The target is a DUF6265 domain-containing protein.

Target sequence: MKRIAFACLLLAAAAPVARAAETASVADLAWMAGTWTVTRGETTTRETWLPPLDGAMGGVGQTSRKGKPARFEFMSITTETAGPTFTARVGGQPPTPFVLKPGGKDEAVFENLAHDFPQRVIYRRCGEDLCGRIEGTMNGKAEAMDWRYRRP

Starting minibinder: MDEDDIDFEDDEEYREMYRKLRKQVRKGDDDSPESLFRRMLRLWQANGVSLASAANFRRKFKRFAKELDQ

This is the structural model for those sequences.
Amino acid sequence: MKRIAFACLLLAAAAPVARAAETASVADLAWMAGTWTVTRGETTTRETWLPPLDGAMGGVGQTSRKGKPARFEFMSITTETAGPTFTARVGGQPPTPFVLKPGGKDEAVFENLAHDFPQRVIYRRCGEDLCGRIEGTMNGKAEAMDWRYRRP
Amino acid sequence: MDEDDIDFEDDEEYREMYRKLRKQVRKGDDDSPESLFRRMLRLWQANGVSLASAANFRRKFKRFAKELDQ
Repeated sequence: MKRIAFACLLLAAAAPVARAAETASVADLAWMAGTWTVTRGETTTRETWLPPLDGAMGGVGQTSRKGKPARFEFMSITTETAGPTFTARVGGQPPTPFVLKPGGKDEAVFENLAHDFPQRVIYRRCGEDLCGRIEGTMNGKAEAMDWRYRRP
Repeated sequence: MDEDDIDFEDDEEYREMYRKLRKQVRKGDDDSPESLFRRMLRLWQANGVSLASAANFRRKFKRFAKELDQ
């Protein structure tokens, strides 16, 4: 009788701790907050992330090109059942959600293996900068695109 | 159209560049849809596409390929 209760306590105590490695909260992404700028060719993109608030972060992308209308895009990282989830709303395209993988400090890998390309959206700090990346495979070949954003 | 001054969020500029690159790909040894997509992707990067826009790029490419290759 006593040993059945002992075994149940041991199993319960171990399991929750093991799953903490897969869990990251939106609060853990505060290092993304701020205004970040990149210029390539005639195009400047400003990406601003609000600090975490109650399990969510809002973001805005503003793109300027000489002689073209301003372009805006809205992003969010929200707490969902599967974990923190990145979504971008760009033009009339259906949004694709990417779920945060358990990961390292100052790096966020958001993944959707069902998406044709990309399967991953990645943000990480790179020195004083913010590095962004999309990556995945397409017909068995690896593809990627990278950004290095700087503070204004 | 100057390849350094393409607004890929403008549908007509996208179509024009798609057609131009498709013609170039069909003259080469690798004329696959993947080869065309890779060239479009590199032009997007050179023209300063945002991360959020690029995350949607493959779906947009397939929509225009369906429209323009018929």

All structures and binding outcomes here are computed predictions, not measurements.

Binder Asn47 makes a backbone hydrogen bond with target Thr43, and binder Ser50 hydrogen-bonds to target Glu73. Could you say whether, after changing asparagine 47 to glutamine and serine 50 to tyrosine, the binder is predicted to attach better?

Prediction: No, it attaches far less well, so the starting design remains the parent. Gln47 only grazes the target, while Tyr50 lies against target Thr45, Glu47, Trp147 and Tyr149. Both hydrogen bonds disappear, and the bulky ring apparently cannot compensate.

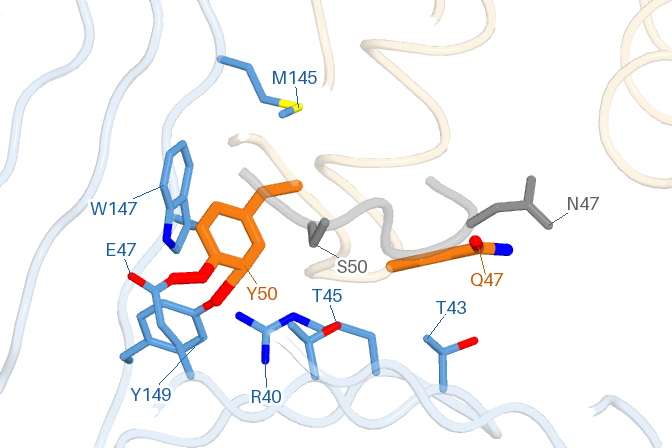
Serine 50 to tyrosine and asparagine 47 to glutamine near target Thr43, Thr45 and Trp147, with old side chains gray, new ones orange and target residues blue. These views use one predicted model apiece and draw its polar contacts as dashes; the description keeps to bonds found in a majority of the models.

Binder Ile6 makes a backbone hydrogen bond with target Arg65; binder Val49 makes one with target Trp147 and rests on Met145. Do isoleucine 6 to aspartate and valine 49 to asparagine improve predicted binding?

Prediction: No, it binds worse, and the parent stays. Asp6 has no lasting contact. Asn49 keeps its backbone bond but leaves target Met145, which probably prefers a nonpolar neighbor.

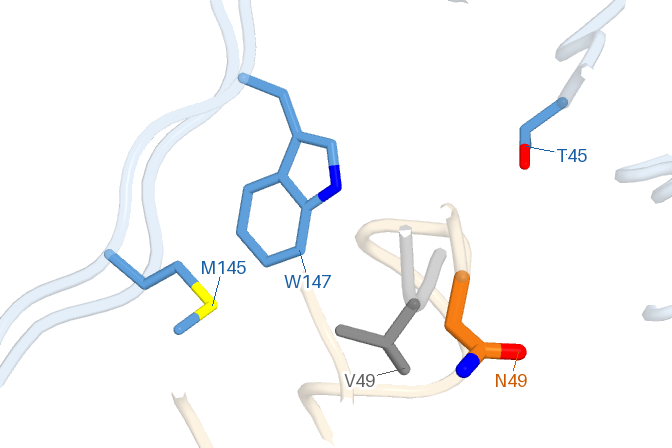
Valine 49 to asparagine, with target Thr45, Met145 and Trp147.

Binder Ala54 sits against target Trp147, and binder Arg59 hydrogen-bonds to target Thr96 and the Pro94 backbone. Is predicted binding gained or reduced with alanine 54 to isoleucine and arginine 59 to tyrosine?

Prediction: Reduced, so neither is kept. Ile54 touches target Ile134, Met145 and Trp147, while Tyr59 gives up arginine's hydrogen bonds and leans on target Asp116. Those lost bonds, or crowding at position 54, could explain the decline.

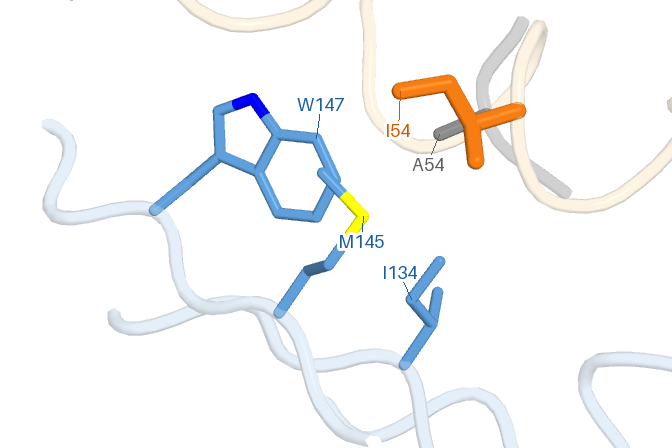
Alanine 54 to isoleucine, with target Ile134, Met145 and Trp147.

Binder Leu41 contacts target Phe117 and Met145, and binder Leu51 nestles among target Tyr123, Gly132, Ile134 and Trp147. Would the modelled binder attach better after leucine 41 to histidine and leucine 51 to glutamate?

Prediction: No, it attaches far less well, and the parent stands. No reliable bound arrangement emerges. Both substitutions put polar groups against largely hydrophobic surfaces, where shedding water is probably costly.

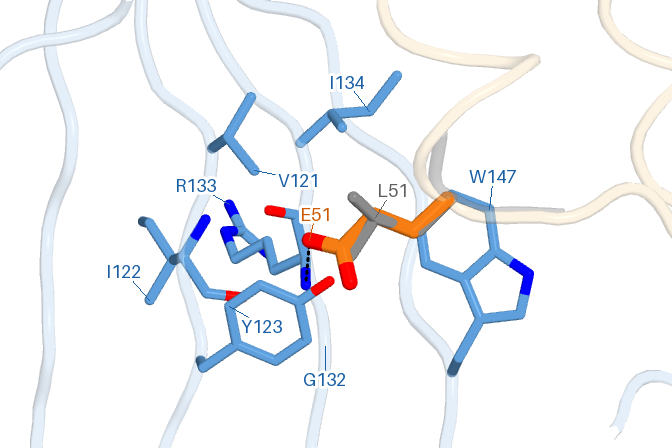
Leucine 51 to glutamate, with target Tyr123, Ile134 and Trp147.

Binder Glu13 forms a salt bridge with target Lys68. Binder Ala55 grazes a patch including target Pro118 and Val121, and binder Arg63 grazes target Gln93. Do glutamate 13 to glycine, alanine 55 to leucine and arginine 63 to glutamine raise predicted binding?

Prediction: No, binding stays about the same, and none is kept. Leu55 reaches target Phe98 and Pro118, while Gly13 and Gln63 have no stable contacts. Added hydrophobic packing may offset the lost salt bridge.

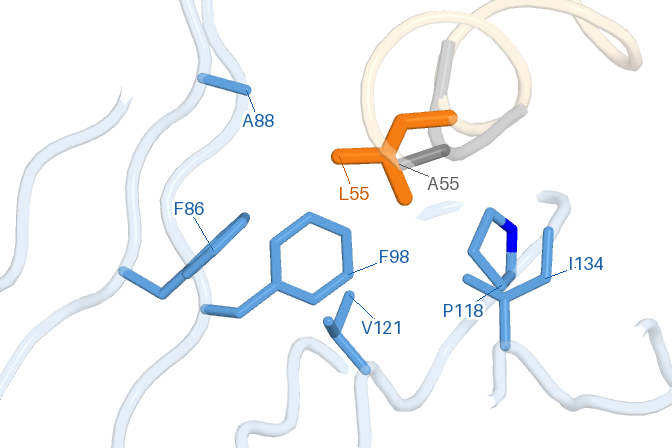
Alanine 55 to leucine, with target Phe98, Pro118 and Val121.

Binder Leu51 occupies the pocket by target Tyr123 and Trp147, and binder Lys62 pairs with target Asp116. Is predicted binding gained or reduced with leucine 51 to arginine and lysine 62 to methionine?

Prediction: Greatly reduced, so the parent stays. The binder cannot be placed with confidence. Positive charge probably suits this pocket no better than negative charge, though methionine also cannot sustain the salt bridge.

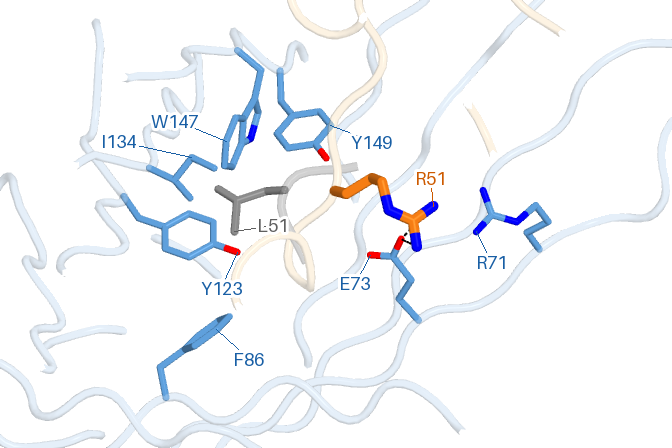
Leucine 51 to arginine, with target Tyr123, Ile134 and Trp147.

Binder Glu9 rests on target Arg71, binder Ser50 bonds to target Glu73, and binder Leu51 fills its pocket. Could you say whether predicted attachment improves after glutamate 9 to leucine, serine 50 to glutamine and leucine 51 to glutamine?

Prediction: No, it attaches far less well, and all are dropped. Again the binder's position is uncertain. Even an uncharged polar group may be unwelcome at position 51, although the other substitutions could contribute.

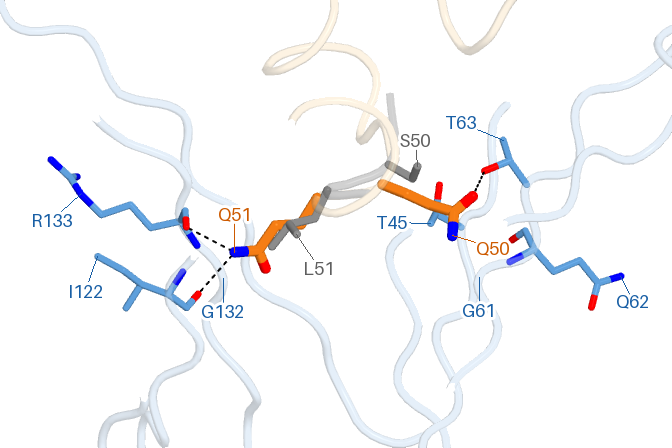
Leucine 51 and serine 50 to glutamine, with target Thr45, Thr63 and Gly132.

Binder Trp44 has no lasting target contact, and binder Ala55 only brushes the patch around target Pro118. Do tryptophan 44 to alanine and alanine 55 to isoleucine make predicted binding better?

Prediction: Yes, binding goes up, and this candidate becomes the parent. Ile55 fits against target Phe86, Phe98, Pro118 and Val121, while Ala44 skims target Met145. Isoleucine plausibly fills this hydrophobic hollow more fully than alanine or leucine, but removing the tryptophan may also matter.

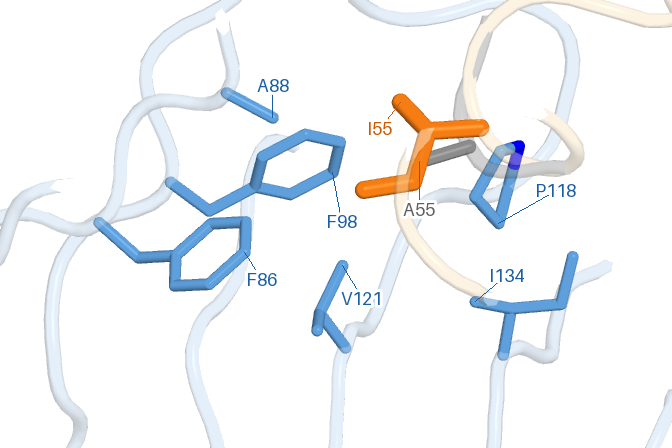
Alanine 55 to isoleucine, with target Phe86, Phe98, Pro118 and Val121.

Binder Asp7 pairs with target Lys68 and Arg71, binder Ser50 bonds to target Glu73, and binder Leu51 sits beside target Trp147. Is predicted binding gained or reduced with aspartate 7 to serine, serine 50 to threonine and leucine 51 to glutamate?

Prediction: Greatly reduced, and the parent stays. Ser7 loses the salt bridges, whereas Thr50 preserves the hydrogen bond. Glu51 bonds to target Tyr123 but lies near negatively charged target Glu47, so repulsion may add to the cost of burying a charge.

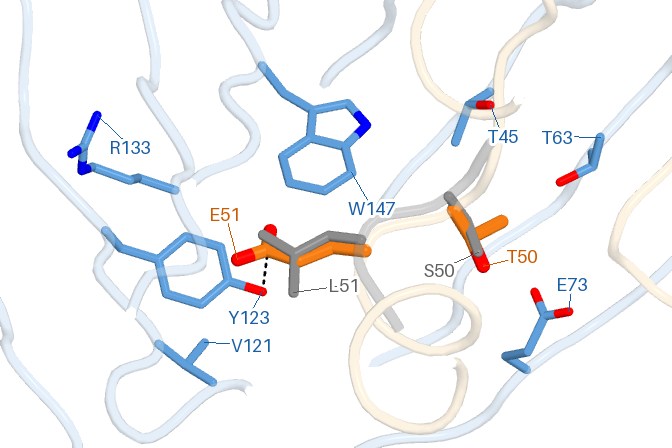
Leucine 51 to glutamate and serine 50 to threonine, with target Glu73, Tyr123 and Trp147.

Binder Ile6 bonds through backbone to target Arg65, binder Val49 contacts target Met145 and Trp147, and binder Phe57 has no steady target partner. Would the modelled binder attach better after isoleucine 6 to valine, valine 49 to isoleucine and phenylalanine 57 to methionine?

Prediction: Yes, it attaches better, and all three pass into the new parent. Ile49 retains valine's contacts, Val6 only brushes target Arg65, and Met57 stays off the target. Binder Glu9 gains a salt bridge to target Arg71. Isoleucine may cover target Met145 better, but the contacts offer no clear explanation.

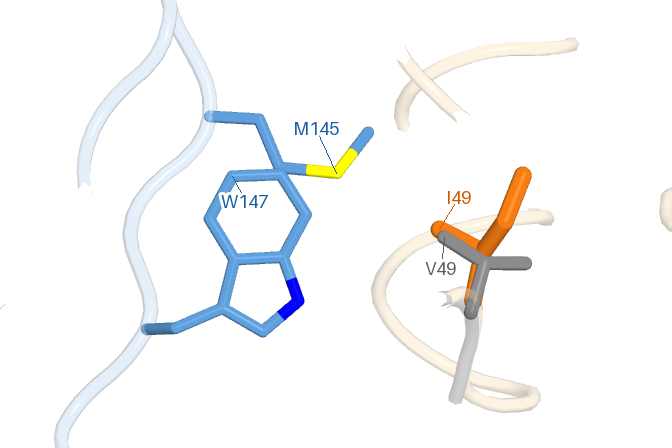
Valine 49 to isoleucine, with target Met145 and Trp147.

Binder Glu9 pairs with target Arg71 but lies near Glu73, to which binder Ser53 hydrogen-bonds. Binder Tyr14 has no regular target contact. Do glutamate 9 to alanine, tyrosine 14 to phenylalanine and serine 53 to glutamine improve predicted binding?

Prediction: No, binding stays about the same, as does the parent. Ala9 still touches target Arg71, Gln53 meets target Val90 instead of Glu73, and Phe14 remains unengaged. Removing the charge at position 9 sheds both an attraction and a repulsion, which may cancel.

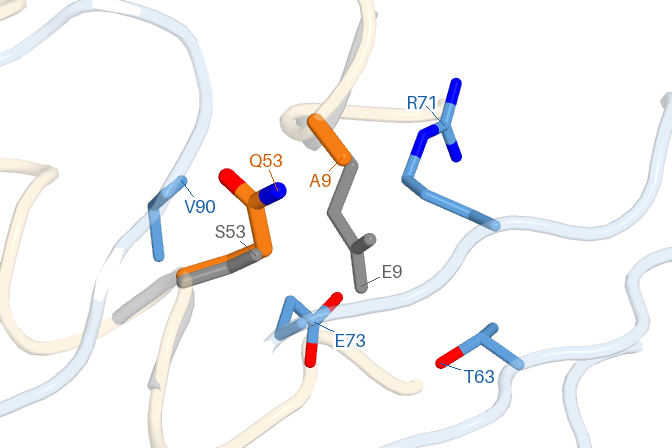
Glutamate 9 to alanine and serine 53 to glutamine, with target Arg71, Glu73 and Val90.

Binder Leu41 lies on target Phe117 and Met145, and binder Ala46 skims target Arg40 and Gly41. Is predicted binding gained or reduced with leucine 41 to methionine and alanine 46 to lysine?

Prediction: Neither; it is essentially unchanged, and the parent stays. Both new residues keep the old contacts. Methionine, unlike histidine, seems a fair hydrophobic stand-in for leucine.

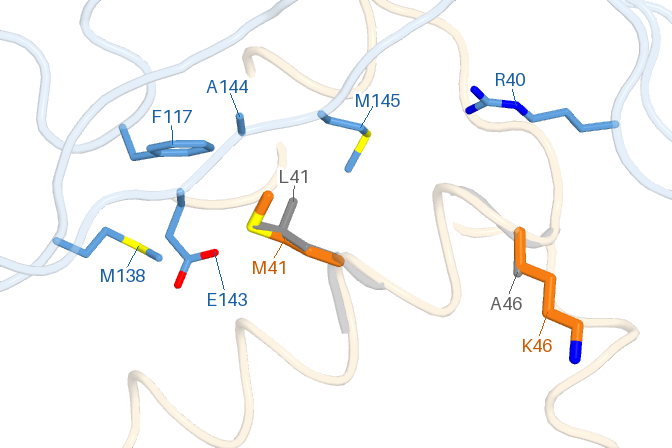
Leucine 41 to methionine and alanine 46 to lysine, with target Arg40, Phe117 and Met145.

Binder Glu9 pairs with target Arg71, binder Asp29 has no stable target contact, and binder Asn56 touches target Gln93. Could you say whether predicted attachment improves after glutamate 9 to alanine, aspartate 29 to glycine and asparagine 56 to valine?

Prediction: No, it is about as before, so none is kept. Ala9 rests on target Arg71, Gly29 stays clear, and Val56 adds contact with target Val90. Binder Asp7 and Asp10 lose their bridges to target Lys68, perhaps offsetting that packing.

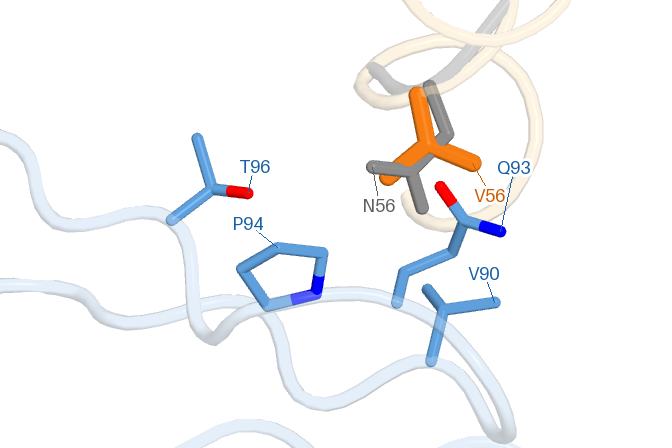
Asparagine 56 to valine, with target Val90 and Gln93.

Binder Asp7 bridges to target Lys68 and Arg71, while binder Gln45 bonds through backbone to target Arg40 and touches Met145. Do aspartate 7 to glutamate and glutamine 45 to arginine raise predicted binding?

Prediction: No, it binds worse, and the parent stands. Glu7 disengages despite keeping its charge, suggesting that length matters. Arg45 still touches target Met145 but loses the backbone bond and brings positive charge beside target Arg40, a likely repulsion.

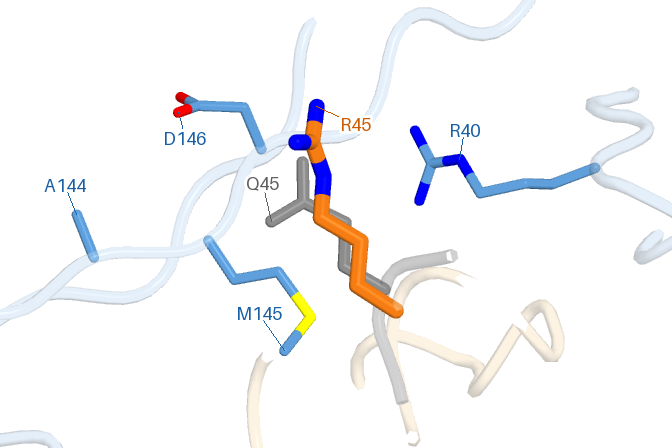
Glutamine 45 to arginine, with target Arg40 and Met145.

Binder Pro33 has no lasting target contact, and binder Ala54 rests on target Trp147. Is predicted binding gained or reduced with proline 33 to aspartate and alanine 54 to glycine?

Prediction: Reduced, so both are dropped. Asp33 stays off the target, and Gly54 leaves target Trp147, only grazing Ile134. Glycine may also loosen the helix. Together with the isoleucine candidate, this hints that alanine is the best-fitting size, though neither substitution is tested alone.

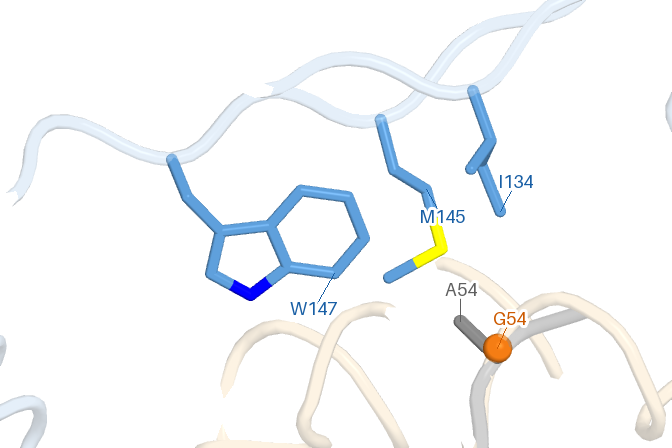
Alanine 54 to glycine, with target Ile134, Met145 and Trp147.

Binder Glu9 sits by target Arg71 and Glu73, and binder Glu34 touches target Asn139. Would the modelled binder attach better after glutamate 9 to alanine and glutamate 34 to aspartate?

Prediction: No, about as before, and the parent stays. Ala9 keeps touching target Arg71, and Asp34 hydrogen-bonds to target Asn139. The charge at position 9 again appears dispensable.

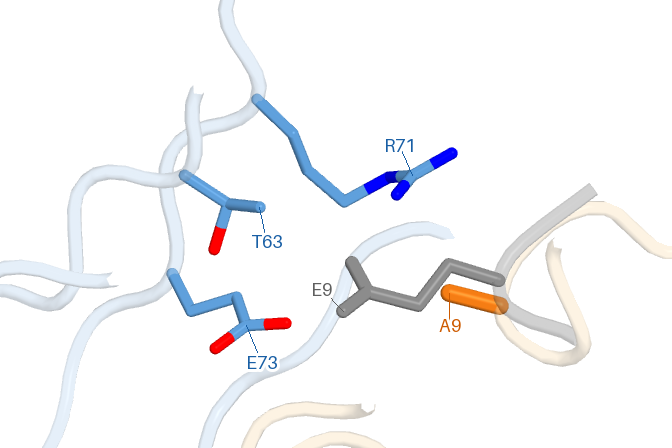
Glutamate 9 to alanine, with target Thr63, Arg71 and Glu73.

Binder Val6 brushes target Arg65, binder Asp10 pairs with target Lys68, and binder Ser50 bonds to target Glu73. Do valine 6 to threonine, aspartate 10 to asparagine and serine 50 to glutamine improve predicted binding?

Prediction: No, it binds worse, and none is kept. Thr6 changes little, while Gln50 bonds to target Thr63 instead of Glu73. Asn10 and binder Asp7 both lose their bridges to target Lys68. Weaker charge pairing or the larger residue at position 50 could be responsible.

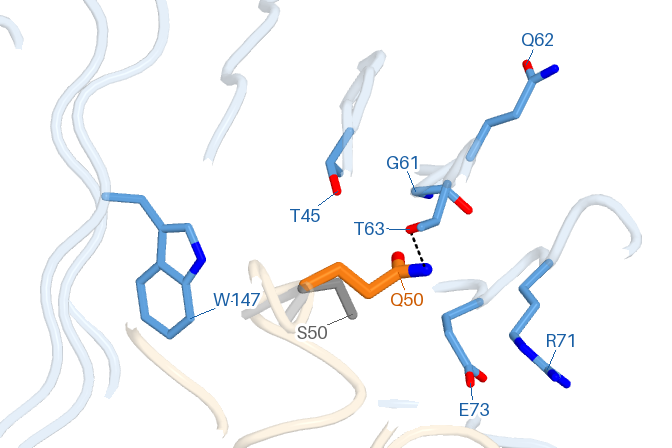
Serine 50 to glutamine, with target Thr45, Thr63 and Glu73.

Binder Glu9 pairs with target Arg71, and binder Asp10 and Glu13 with target Lys68. Is predicted binding gained or reduced with glutamate 9 to phenylalanine, aspartate 10 to tyrosine and glutamate 13 to aspartate?

Prediction: Reduced, and the parent stays. Phe9 lies against target Arg71 and Glu73, but Tyr10 and Asp13 have no steady contacts. Aromatic packing probably cannot replace the salt bridges to target Lys68.

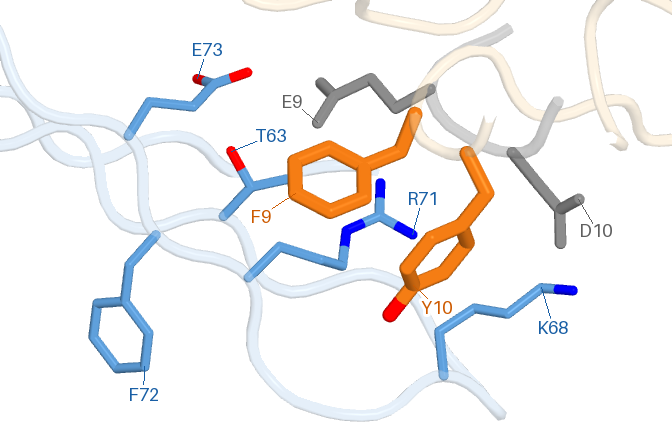
Glutamate 9 to phenylalanine and aspartate 10 to tyrosine, with target Lys68, Arg71 and Glu73.

The best design carries isoleucine 6 to valine, tryptophan 44 to alanine, valine 49 to isoleucine, alanine 55 to isoleucine and phenylalanine 57 to methionine. It is predicted to bind far better than the starting design, with a confidently modelled interface.

Final sequence: MDEDDVDFEDDEEYREMYRKLRKQVRKGDDDSPESLFRRMLRLAQANGISLASAINMRRKFKRFAKELDQ

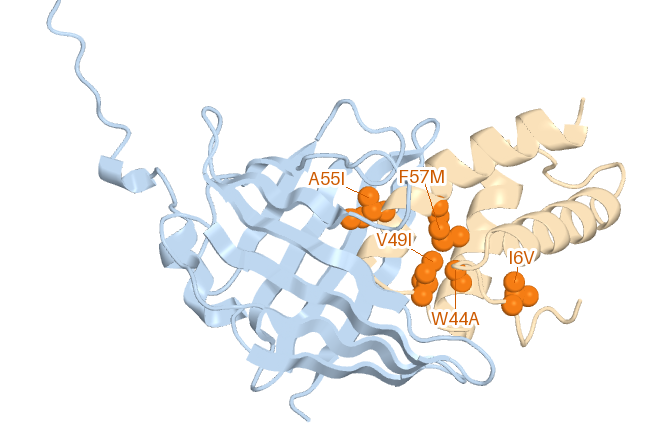
The final complex, with the target pale blue, the binder pale orange and side chains that differ from the start as orange spheres.

The predictions favor a hydrophobic center on the binder: Leu51 against target Tyr123, Ile134 and Trp147; Ile55 against target Phe86, Phe98, Pro118 and Val121; Ile49 on target Met145; and leucine or methionine at position 41 by target Phe117. Small binder residues appear to suit the spaces between, with Ala54 on target Trp147 and Ser50 bonding to target Glu73.

Around that center, they favor complementary polar groups. Binder Asp7, Asp10 and Glu13 face the positive target patch of Arg65, Lys68 and Arg71, while binder Arg58 and Lys62 pair with target Asp116, and binder Arg59 bonds to target Pro94 and Thr96.

They weigh most heavily against charged or polar side chains at binder position 51. Also best avoided are bulk at 50, resizing Ala54, polar residues at 41 or 49, arginine at 45 and stripping the acidic loop of its salt bridges. Because every candidate combines substitutions, each single-position preference remains an inference.